# Mutating a nanobody at the active-site face of thioredoxin

The surface around the redox-active cysteines of thioredoxin poses a mixed chemical problem. A tryptophan and nearby prolines offer nonpolar surface, acidic residues lie beside them, and exposed backbone offers hydrogen bonds. A binder has to cover the nonpolar parts while compensating the polar groups for any water it displaces.

Target sequence: MAIVKVTDADFDSKVESGVQLVDFWATWCGPCKMIAPVLEELAADYEGKADILKLDVDENPSTAAKYEVMSIPTLIVFKDGQPVDKVVGFQPKENLAEVLDKHL

Starting nanobody: QLQLVESGGGLVQPGGSLRLSCEASGSISSISTVAWYRQAPGKQRELVAWIDSDGDTNYADSVKGRFTISRDNAKNTVYLQMNSLRPEDTAIYYCAAALEMDNYFARHWGKGTPVTVSS

The predicted pose of the binder on its target:
């Protein structure tokens, strides 16, 4: 439904089970703004199948460092707590859907 | 290759002022946004302020009204004017440039300049 904000404090619990696409972003990032409506459509399409999450890398540097996020936007697919796929930069909805479908 | 050099840090009394500079040189054509971050001992690094290529700015709540970010394009330099300094502003201050690629940003960091606010 809505994209869910996650933080350093709750990240592990939010990706613990199932499939999530996590959007690593920052306030100063233009391409991060362009991907937001794509991710909202994706969240609606994948309701009940996968969660769409977002994490601000400036507010949550520990998680960004843990997963070695060096450029933004970066999207990481988690399955049962493990990173299983990664996409760097803006992507159209169809590409992100293909990435998610590989892990459902 | 891009180089960022911070300067202007030092020791200052509470209530005082400092002006930090971040001078960019080398491969600067891809710089979009310049940001100041700070990291106090034992703390996570935090965003302080940013300024983009259009001149838009953003500030952390903890510094609003006290800090001003600005830039001088002729000198490829971004400034952070820090007024009404408090002991909790003590940190190493880093500038970072957001390097615009086709569809993403990568960050490039300076080495940092220490600021100590102490009586």
């Amino acid at each position: 439904m809505a994209i869910v904000k996650v933080t350093d404090a709750d990240f592990d619990s939010k990706v613990e089970s199932g499939v999530q696409l996590v959007d690593f972003w920052a306030t100063w990032c233009g391409p991060c703004k362009m991907i937001a409506p794509v991710l909202e459509e994706l969240a609606a399409d994948y309701e009940g199948k996968a969660d769409i999450l977002k994490l601000d890398v400036d507010e949550n540097p520990s998680t960004a460092a843990k997963y070695e996020v060096m450029s933004i936007p970066t999207l990481i697919v988690f399955k049962d707590g493990q990173p299983v796929d990664k996409v760097v930069g803006f992507q159209p909805k169809e590409n992100l859907a293909e990435v998610l479908d590989k892990h459902l | 290759q891009l180089q960022l050099v911070e300067s202007g840090g030092g020791l200052v009394q509470p209530g005082g002022s400092l002006r930090l500079s971040c001078e960019a040189s080398g491969s600067i054509s891809s710089i979009s946004t310049v940001a100041w971050y700070r990291q106090a001992p034992g703390k996570q690094r935090e965003l302080v302020a940013w300024i983009d290529s259009d001149g838009d700015t953003n500030y952390a709540d903890s510094v609003k009204g006290r800090f001003t970010i600005s830039r001088d394009n002729a000198k490829n330099t971004v400034y952070l004017q820090m007024n009404s300094l408090r002991p909790e502003d003590t940190a190493i201050y880093y500038c970072a440039a957001a390097l615009e690629m086709d569809n993403y940003f990568a960050r490039h960091w300076g080495k940092g300049t220490p600021v100590t606010v102490s009586s």

All structures and binding effects described here were computed, not measured. Residues are numbered sequentially along each chain, without an antibody numbering scheme.

In the starting model, the binder's CDR3 ran from target W28 and D58 past I72 to F90. CDR1 and CDR2 also met target W28, while framework residues Y37 and L47 lay against target D58, and Q44 against target P61.

## 1. N103S/Y104F/F105D/R107E

Looked at N103S/Y104F/F105D/R107E, all in CDR3. N103 had touched target G89 and hydrogen-bonded to the F90 backbone, and Y104 had rested on target S71 and V88. F105 had covered target W28, C29 and P31, its backbone bonded to that of I72. R107 had lain against target W28 and formed a salt bridge with D58.

Predicted call: greatly reduced binding. No reliable pose emerged, and the starting design stayed. Placing carboxylates on a nonpolar patch and beside target D58 was plausibly costly, though no mutation was isolated.

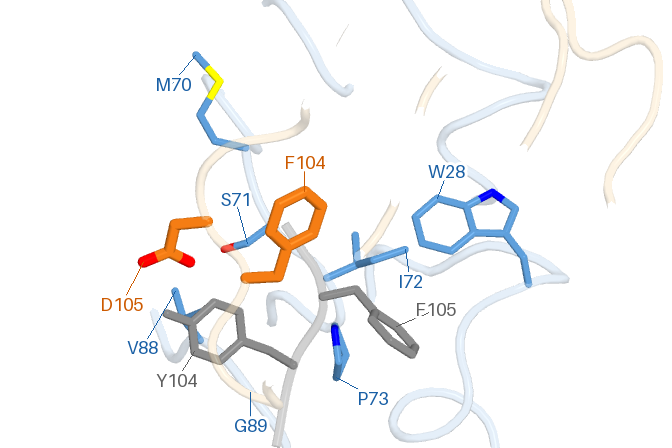
Y104F and F105D laid onto the earlier pose near target W28, S71, I72 and V88, with old side chains gray, new ones orange and target residues blue. The close-ups each come from a single predicted structure, whose polar contacts are dashed; a bond that most other predictions lack is treated as absent in the text.

## 2. F105Y

F105Y added a hydroxyl to the CDR3 ring that covered target W28, C29 and P31. Under this variant, interaction with the target was predicted to be essentially unaffected.

Tyrosine kept those contacts and the backbone bond to target I72, suggesting that either ring fitted in this setting. The starting design was retained.

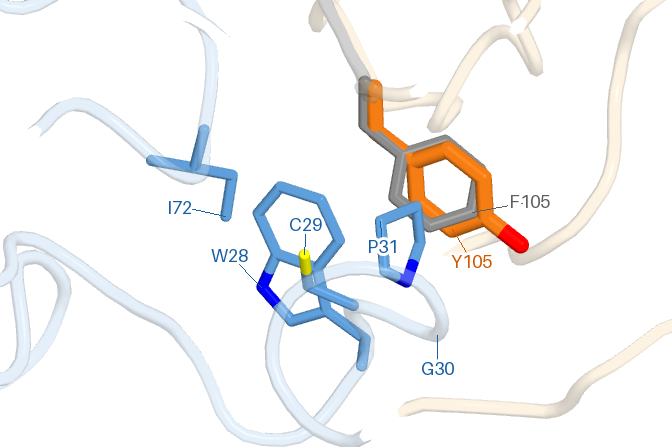
F105Y beside target W28, C29, P31 and I72.

## 3. W50Y/F105Y/R107A

In CDR2, W50 had touched target T27 and W28 and hydrogen-bonded to T27. F105 and R107 had also met target W28, with R107 paired to D58. Tried W50Y/F105Y/R107A; binding dropped sharply, per model.

The variant could not be placed with confidence and was set aside. Since F105Y alone had been tolerated, the likelier cause was the smaller ring at 50, the loss of arginine at 107, or both.

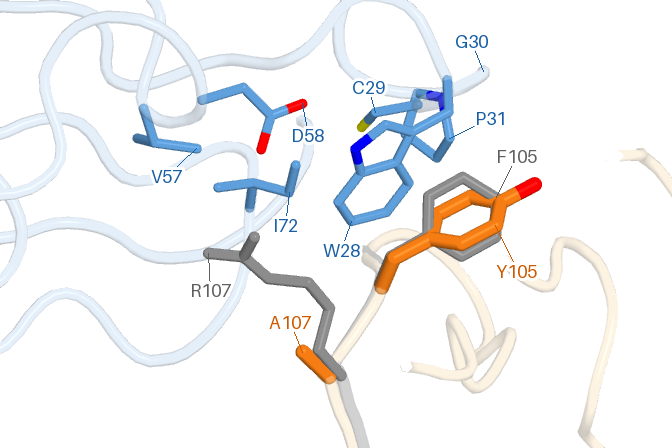
F105Y and R107A with target W28, P31, D58 and I72.

## 4. T33H

T33H replaced a small CDR1 residue that leaned on target W28. Relative to the best design so far, it seemed in the model to leave complex formation about the same.

Histidine touched and hydrogen-bonded to target W28, but binder Y37 lost its own bond to that residue as several nearby contacts rearranged. Gains and losses may have cancelled, and the mutation was not kept.

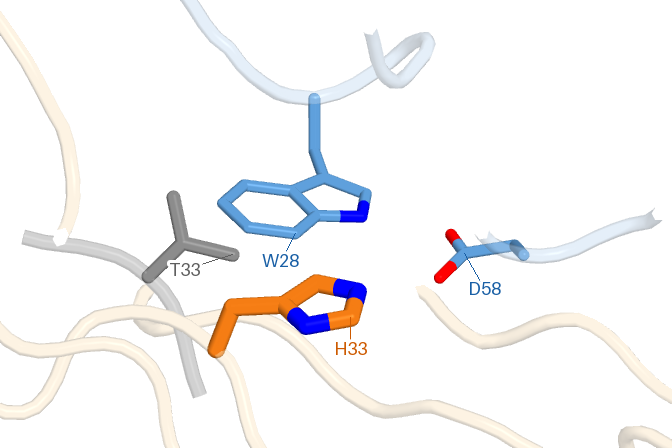
T33H near target W28 and D58.

## 5. E100D/D102G/N103G/F105Y

In CDR3, E100 and D102 had made no lasting target contact, N103 had met target G89 and F90, and F105 had covered target W28, C29 and P31. Following E100D/D102G/N103G/F105Y, the complex was predicted to be more stable, and this became the best design so far.

G103 kept only the backbone-to-backbone bond with target F90, Y105 preserved the ring's contacts, and D100 and G102 had no steady partner. The glycines may have let the loop settle with less strain, but this step alone could not assign credit.

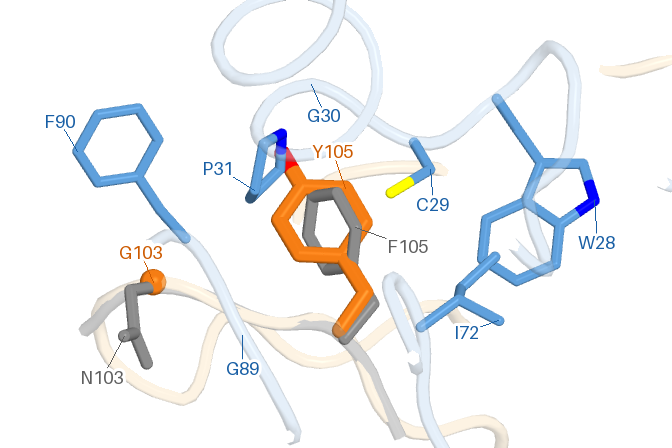
F105Y and N103G with target W28, P31, I72, G89 and F90.

## 6. A98F/G103L/Y105S

A98, at the base of CDR3, had touched target W28. G103 had bonded to target F90, and Y105 had spanned target W28, C29 and P31. In this model, A98F/G103L/Y105S appeared to leave the binder worse at binding, and it was dropped.

L103 gained packing against target F90, but S105 no longer reached P31. F98 still met target W28, while binder T33 and W50 lost their packing on it. Crowding at 98 and the missing ring at 105 were both plausible causes.

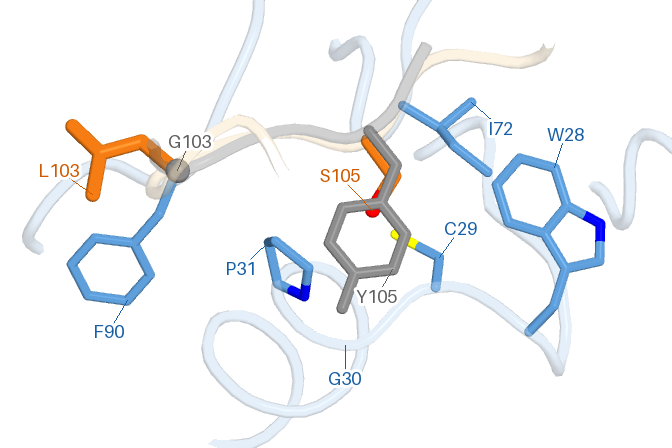
Y105S and G103L with target W28, P31, I72 and F90.

## 7. Y105F

Looked at Y105F, which removed the hydroxyl from the ring over target W28, C29 and P31. Predicted call: reduced binding. Y105 stayed.

Phenylalanine made the same contacts, so these did not explain the loss. Because the two rings had been about equal in step 2, the value of tyrosine seemed to depend on the other loop mutations from step 5.

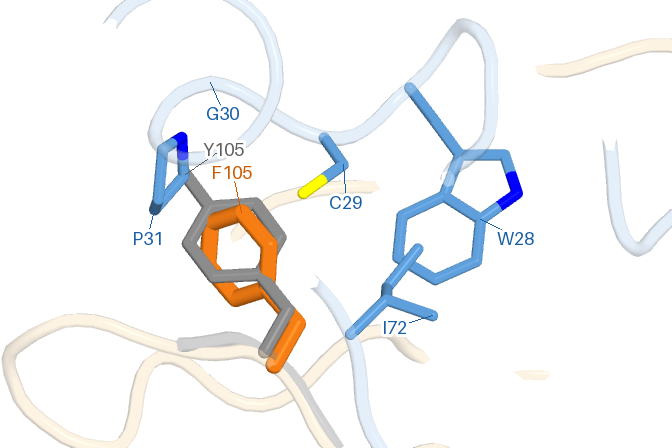
Y105F against target W28, C29, P31 and I72.

## 8. A98S

A98S added a hydroxyl to the CDR3 methyl group that touched target W28. Under this variant, interaction with the target was predicted to be disfavoured, and A98 was retained.

Serine still touched target W28, but the salt bridge from binder R107 to target D58 disappeared. A polar group in this close-packed spot may have disturbed the arginine's position.

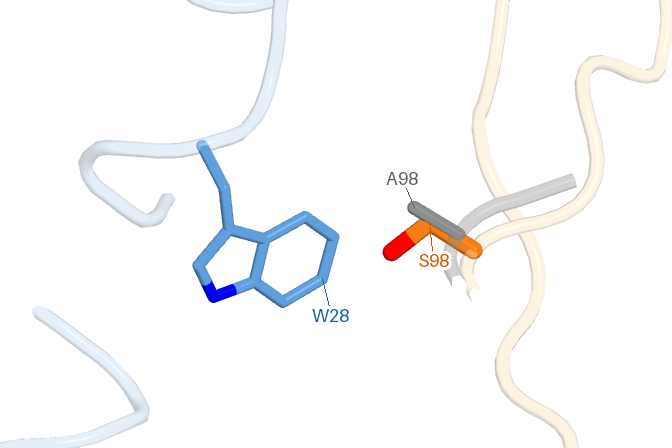
A98S next to target W28.

## 9. S30G/T33V/A106E

In CDR1, S30 had lacked a steady partner and T33 had leaned on target W28. In CDR3, A106 had only grazed target M70 and S71. Tried S30G/T33V/A106E; binding rose, per model, and all three mutations were carried forward.

The contacts were unchanged and offered no clear explanation. Valine resembles threonine with a methyl in place of the hydroxyl, which could suit the target's indole ring, but either of the other mutations might have contributed.

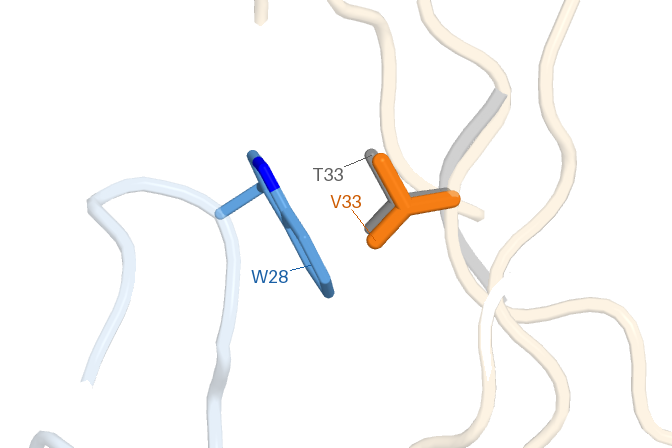
T33V next to target W28.

## 10. V33I/W50G/G103L/Y105L

V33, W50 and Y105, one from each CDR, had all touched target W28. W50 had also bonded to target T27, and G103 to target F90. Relative to the best design so far, V33I/W50G/G103L/Y105L seemed in the model to strongly disfavour complex formation.

The variant had no dependable pose and was discarded. Removing two aromatic side chains probably stripped away much of the packing around target W28, although their separate effects were unknown.

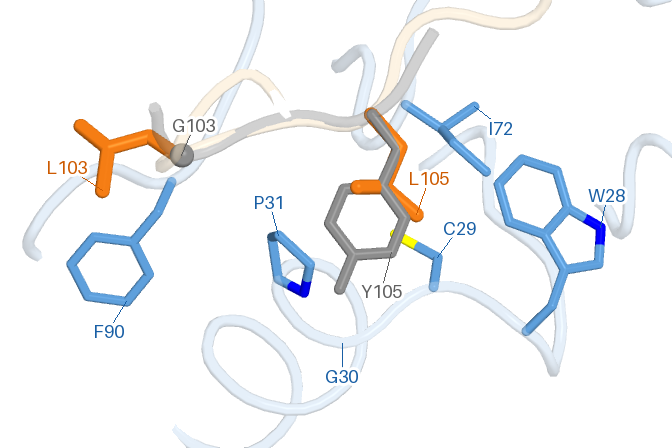
Y105L and G103L with target W28, P31, I72 and F90.

## 11. S53T

S53T added a methyl to a CDR2 residue with no persistent target contact. Following this mutation, the complex was predicted to be about equally stable.

Threonine also stayed clear of the target, which probably explained the indifference. S53 was retained.

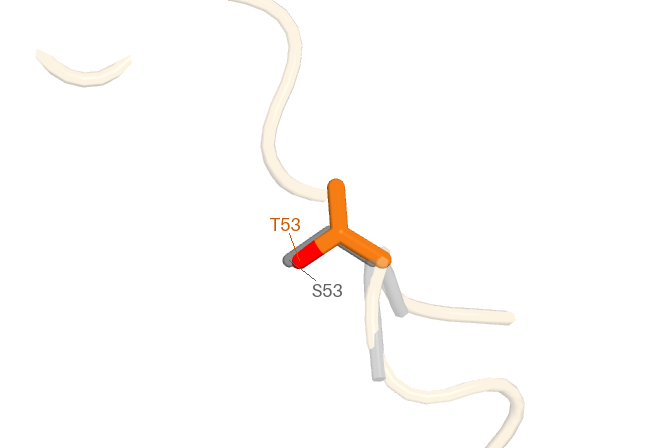
S53T, with no target residue near enough to draw.

## 12. Y105E

Y105E put an acidic side chain where the ring had covered target W28, C29 and P31. In this model, it appeared to leave the binder worse at binding, and it was not kept.

Glutamate held on to target P31 and the I72 backbone but lost W28 and C29. A flexible, charged chain was presumably a poor substitute for a flat ring on this largely nonpolar surface.

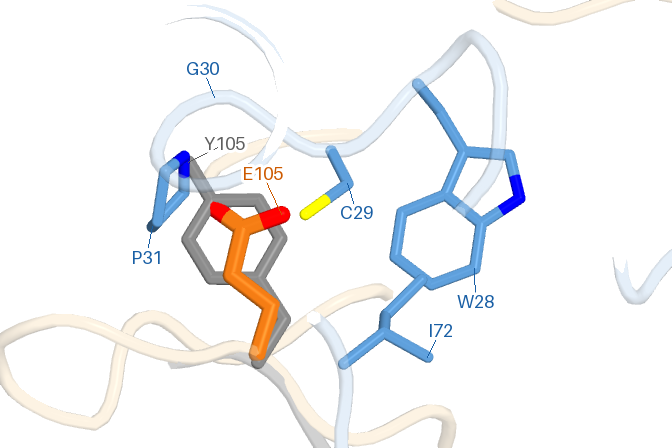
Y105E beside target W28, C29, P31 and I72.

## 13. V33Y/G103N/Y105H/R107N

Looked at V33Y/G103N/Y105H/R107N. V33, Y105 and R107 had surrounded target W28, with Y105 extending to target P31 and R107 to target D58. G103 had bonded to target F90. Predicted call: greatly reduced binding.

The binder shifted on the target. Y33 hydrogen-bonded to target D58, but N107 exchanged the salt bridge and W28 packing for a backbone bond to target M70. H105 lost target P31, and framework Y37 and Q44 also lost contacts. The new bonds apparently could not compensate, and none of the mutations was kept.

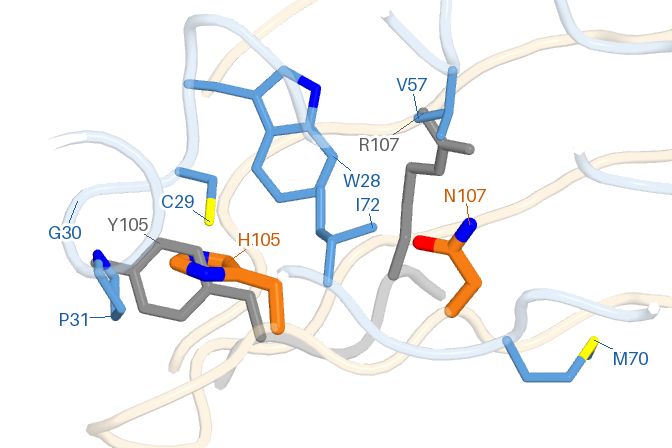
Y105H and R107N with target W28, P31, M70 and I72.

## 14. Y105F

Y105F again removed the hydroxyl from the ring on target W28, C29 and P31, now with the step 9 mutations present. Under this variant, interaction with the target was predicted to be strongly disfavoured. Y105 stayed.

Once more, the contacts were unchanged and did not account for the result. The preference for tyrosine appeared to have grown as the rest of the binder changed.

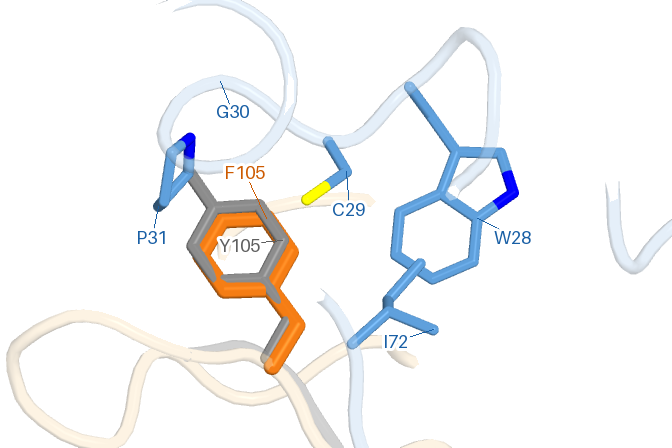
Y105F with target W28, C29, G30, P31 and I72.

## 15. E106Y

E106 in CDR3 had only brushed target M70 and S71. Tried E106Y; binding dropped, per model, and glutamate was retained.

Tyrosine made fuller contact with target M70, so packing alone did not explain the loss. This edge position may have been better served by a well-hydrated side chain than by a bulky ring.

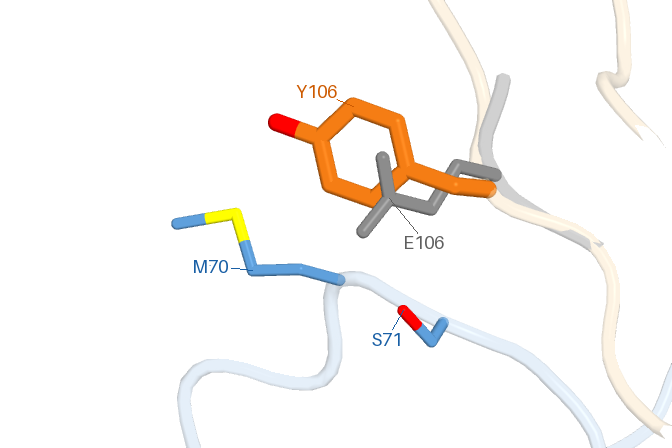
E106Y near target M70 and S71.

## 16. S32A

S32A removed a hydroxyl from a CDR1 residue with no steady target contact. Relative to the best design so far, it seemed in the model to favour complex formation, and it was carried forward.

Alanine made no steady contact either, so the effect was probably indirect. It may have helped shape the loop that presented neighbouring V33 to target W28.

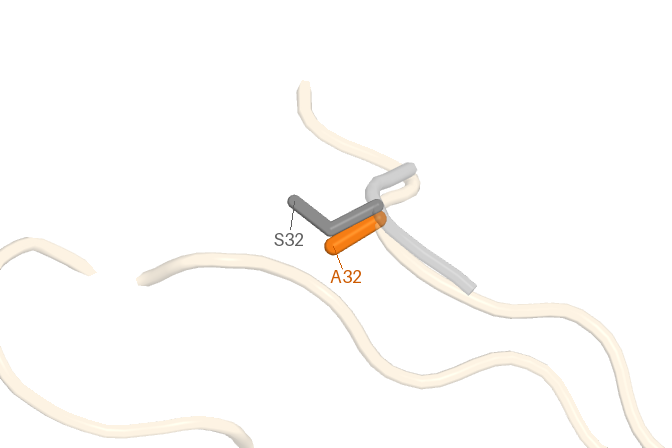
S32A, with no target residue within drawing range.

## 17. Y105W

Y105W enlarged the ring lying over target W28, C29 and P31. Following this mutation, the complex was predicted to be much less stable, and tyrosine stayed.

Tryptophan kept the old contacts and added target G30, but binder Y104 lost its contact with target G89. The larger ring may have pushed the adjoining part of CDR3 out of place.

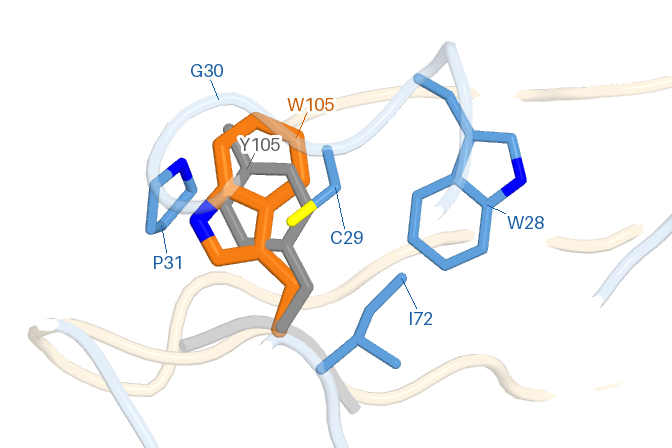
Y105W against target W28, C29, G30, P31 and I72.

## 18. W50M/Y105N/E106V/R107K

W50, Y105 and R107 had all lain against target W28, with W50 bonded to target T27 and R107 paired with target D58. E106 had skimmed target M70 and S71. In this model, W50M/Y105N/E106V/R107K appeared to leave the binder far worse at binding.

No trustworthy pose was found, and the variant was dropped. Lysine preserved the positive charge, but losing two aromatic side chains and arginine's flat guanidinium group together probably removed too much packing.

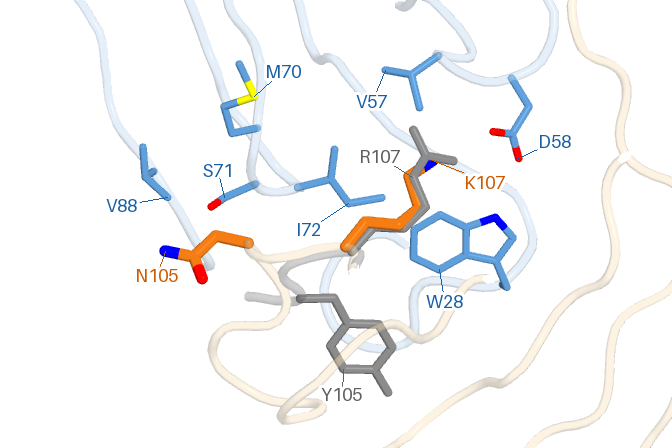
Y105N and R107K laid onto the earlier pose near target W28, D58, M70 and I72.

## The resulting design

The best design overall came from step 16 and carried S30G/S32A/T33V/E100D/D102G/N103G/F105Y/A106E. It was predicted to bind far better than the start, with a confidently modelled interface.

Final sequence: QLQLVESGGGLVQPGGSLRLSCEASGSISGIAVVAWYRQAPGKQRELVAWIDSDGDTNYADSVKGRFTISRDNAKNTVYLQMNSLRPEDTAIYYCAAALDMGGYYERHWGKGTPVTVSS

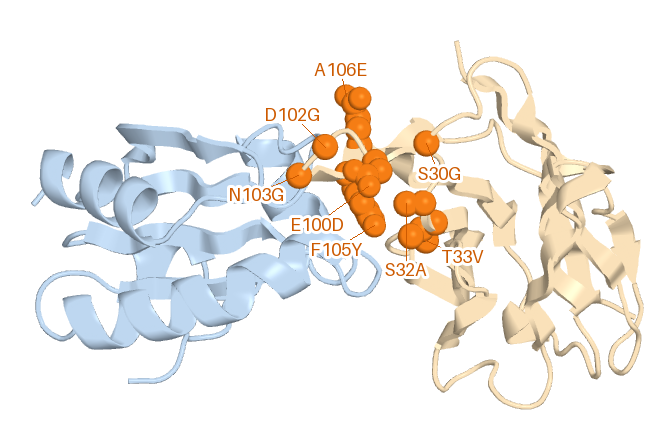
The whole final complex, with the target pale blue, the binder pale orange and side chains that differ from the start as orange spheres.

## What this target wants from a binder

The predictions favoured surrounding target W28 with binder V33, Y37, W50, A98, Y105 and R107. Around that core, W50 bonded to target T27, while Y37, L47 and R107 engaged target D58. Every variant that replaced W50 or R107 fared far worse, although each carried other mutations too. Small, nonpolar alanine was preferred to serine at 98, whereas position 33 accepted threonine, histidine or valine.

Along CDR3, the favoured designs paired backbone with backbone, from binder 103 to target F90 and from binder 105 to target I72. Glycine sufficed at 103, and Y104 covered target S71, V88 and G89, though it was never mutated alone. The clearest side-chain preference was for tyrosine at 105, over target W28, C29 and P31. Phenylalanine matched it only in the starting design. Outside the core, the predictions preferred alanine to serine at 32 and glutamate to tyrosine at 106.

The predictions argued against an acid or an oversized ring at 105, a hydroxyl at 98, and combinations that thinned the packing around target W28 or broke the salt bridge to target D58. Added contact was a poor guide by itself, since Y105W and E106Y each touched more of the target locally and each lowered predicted binding.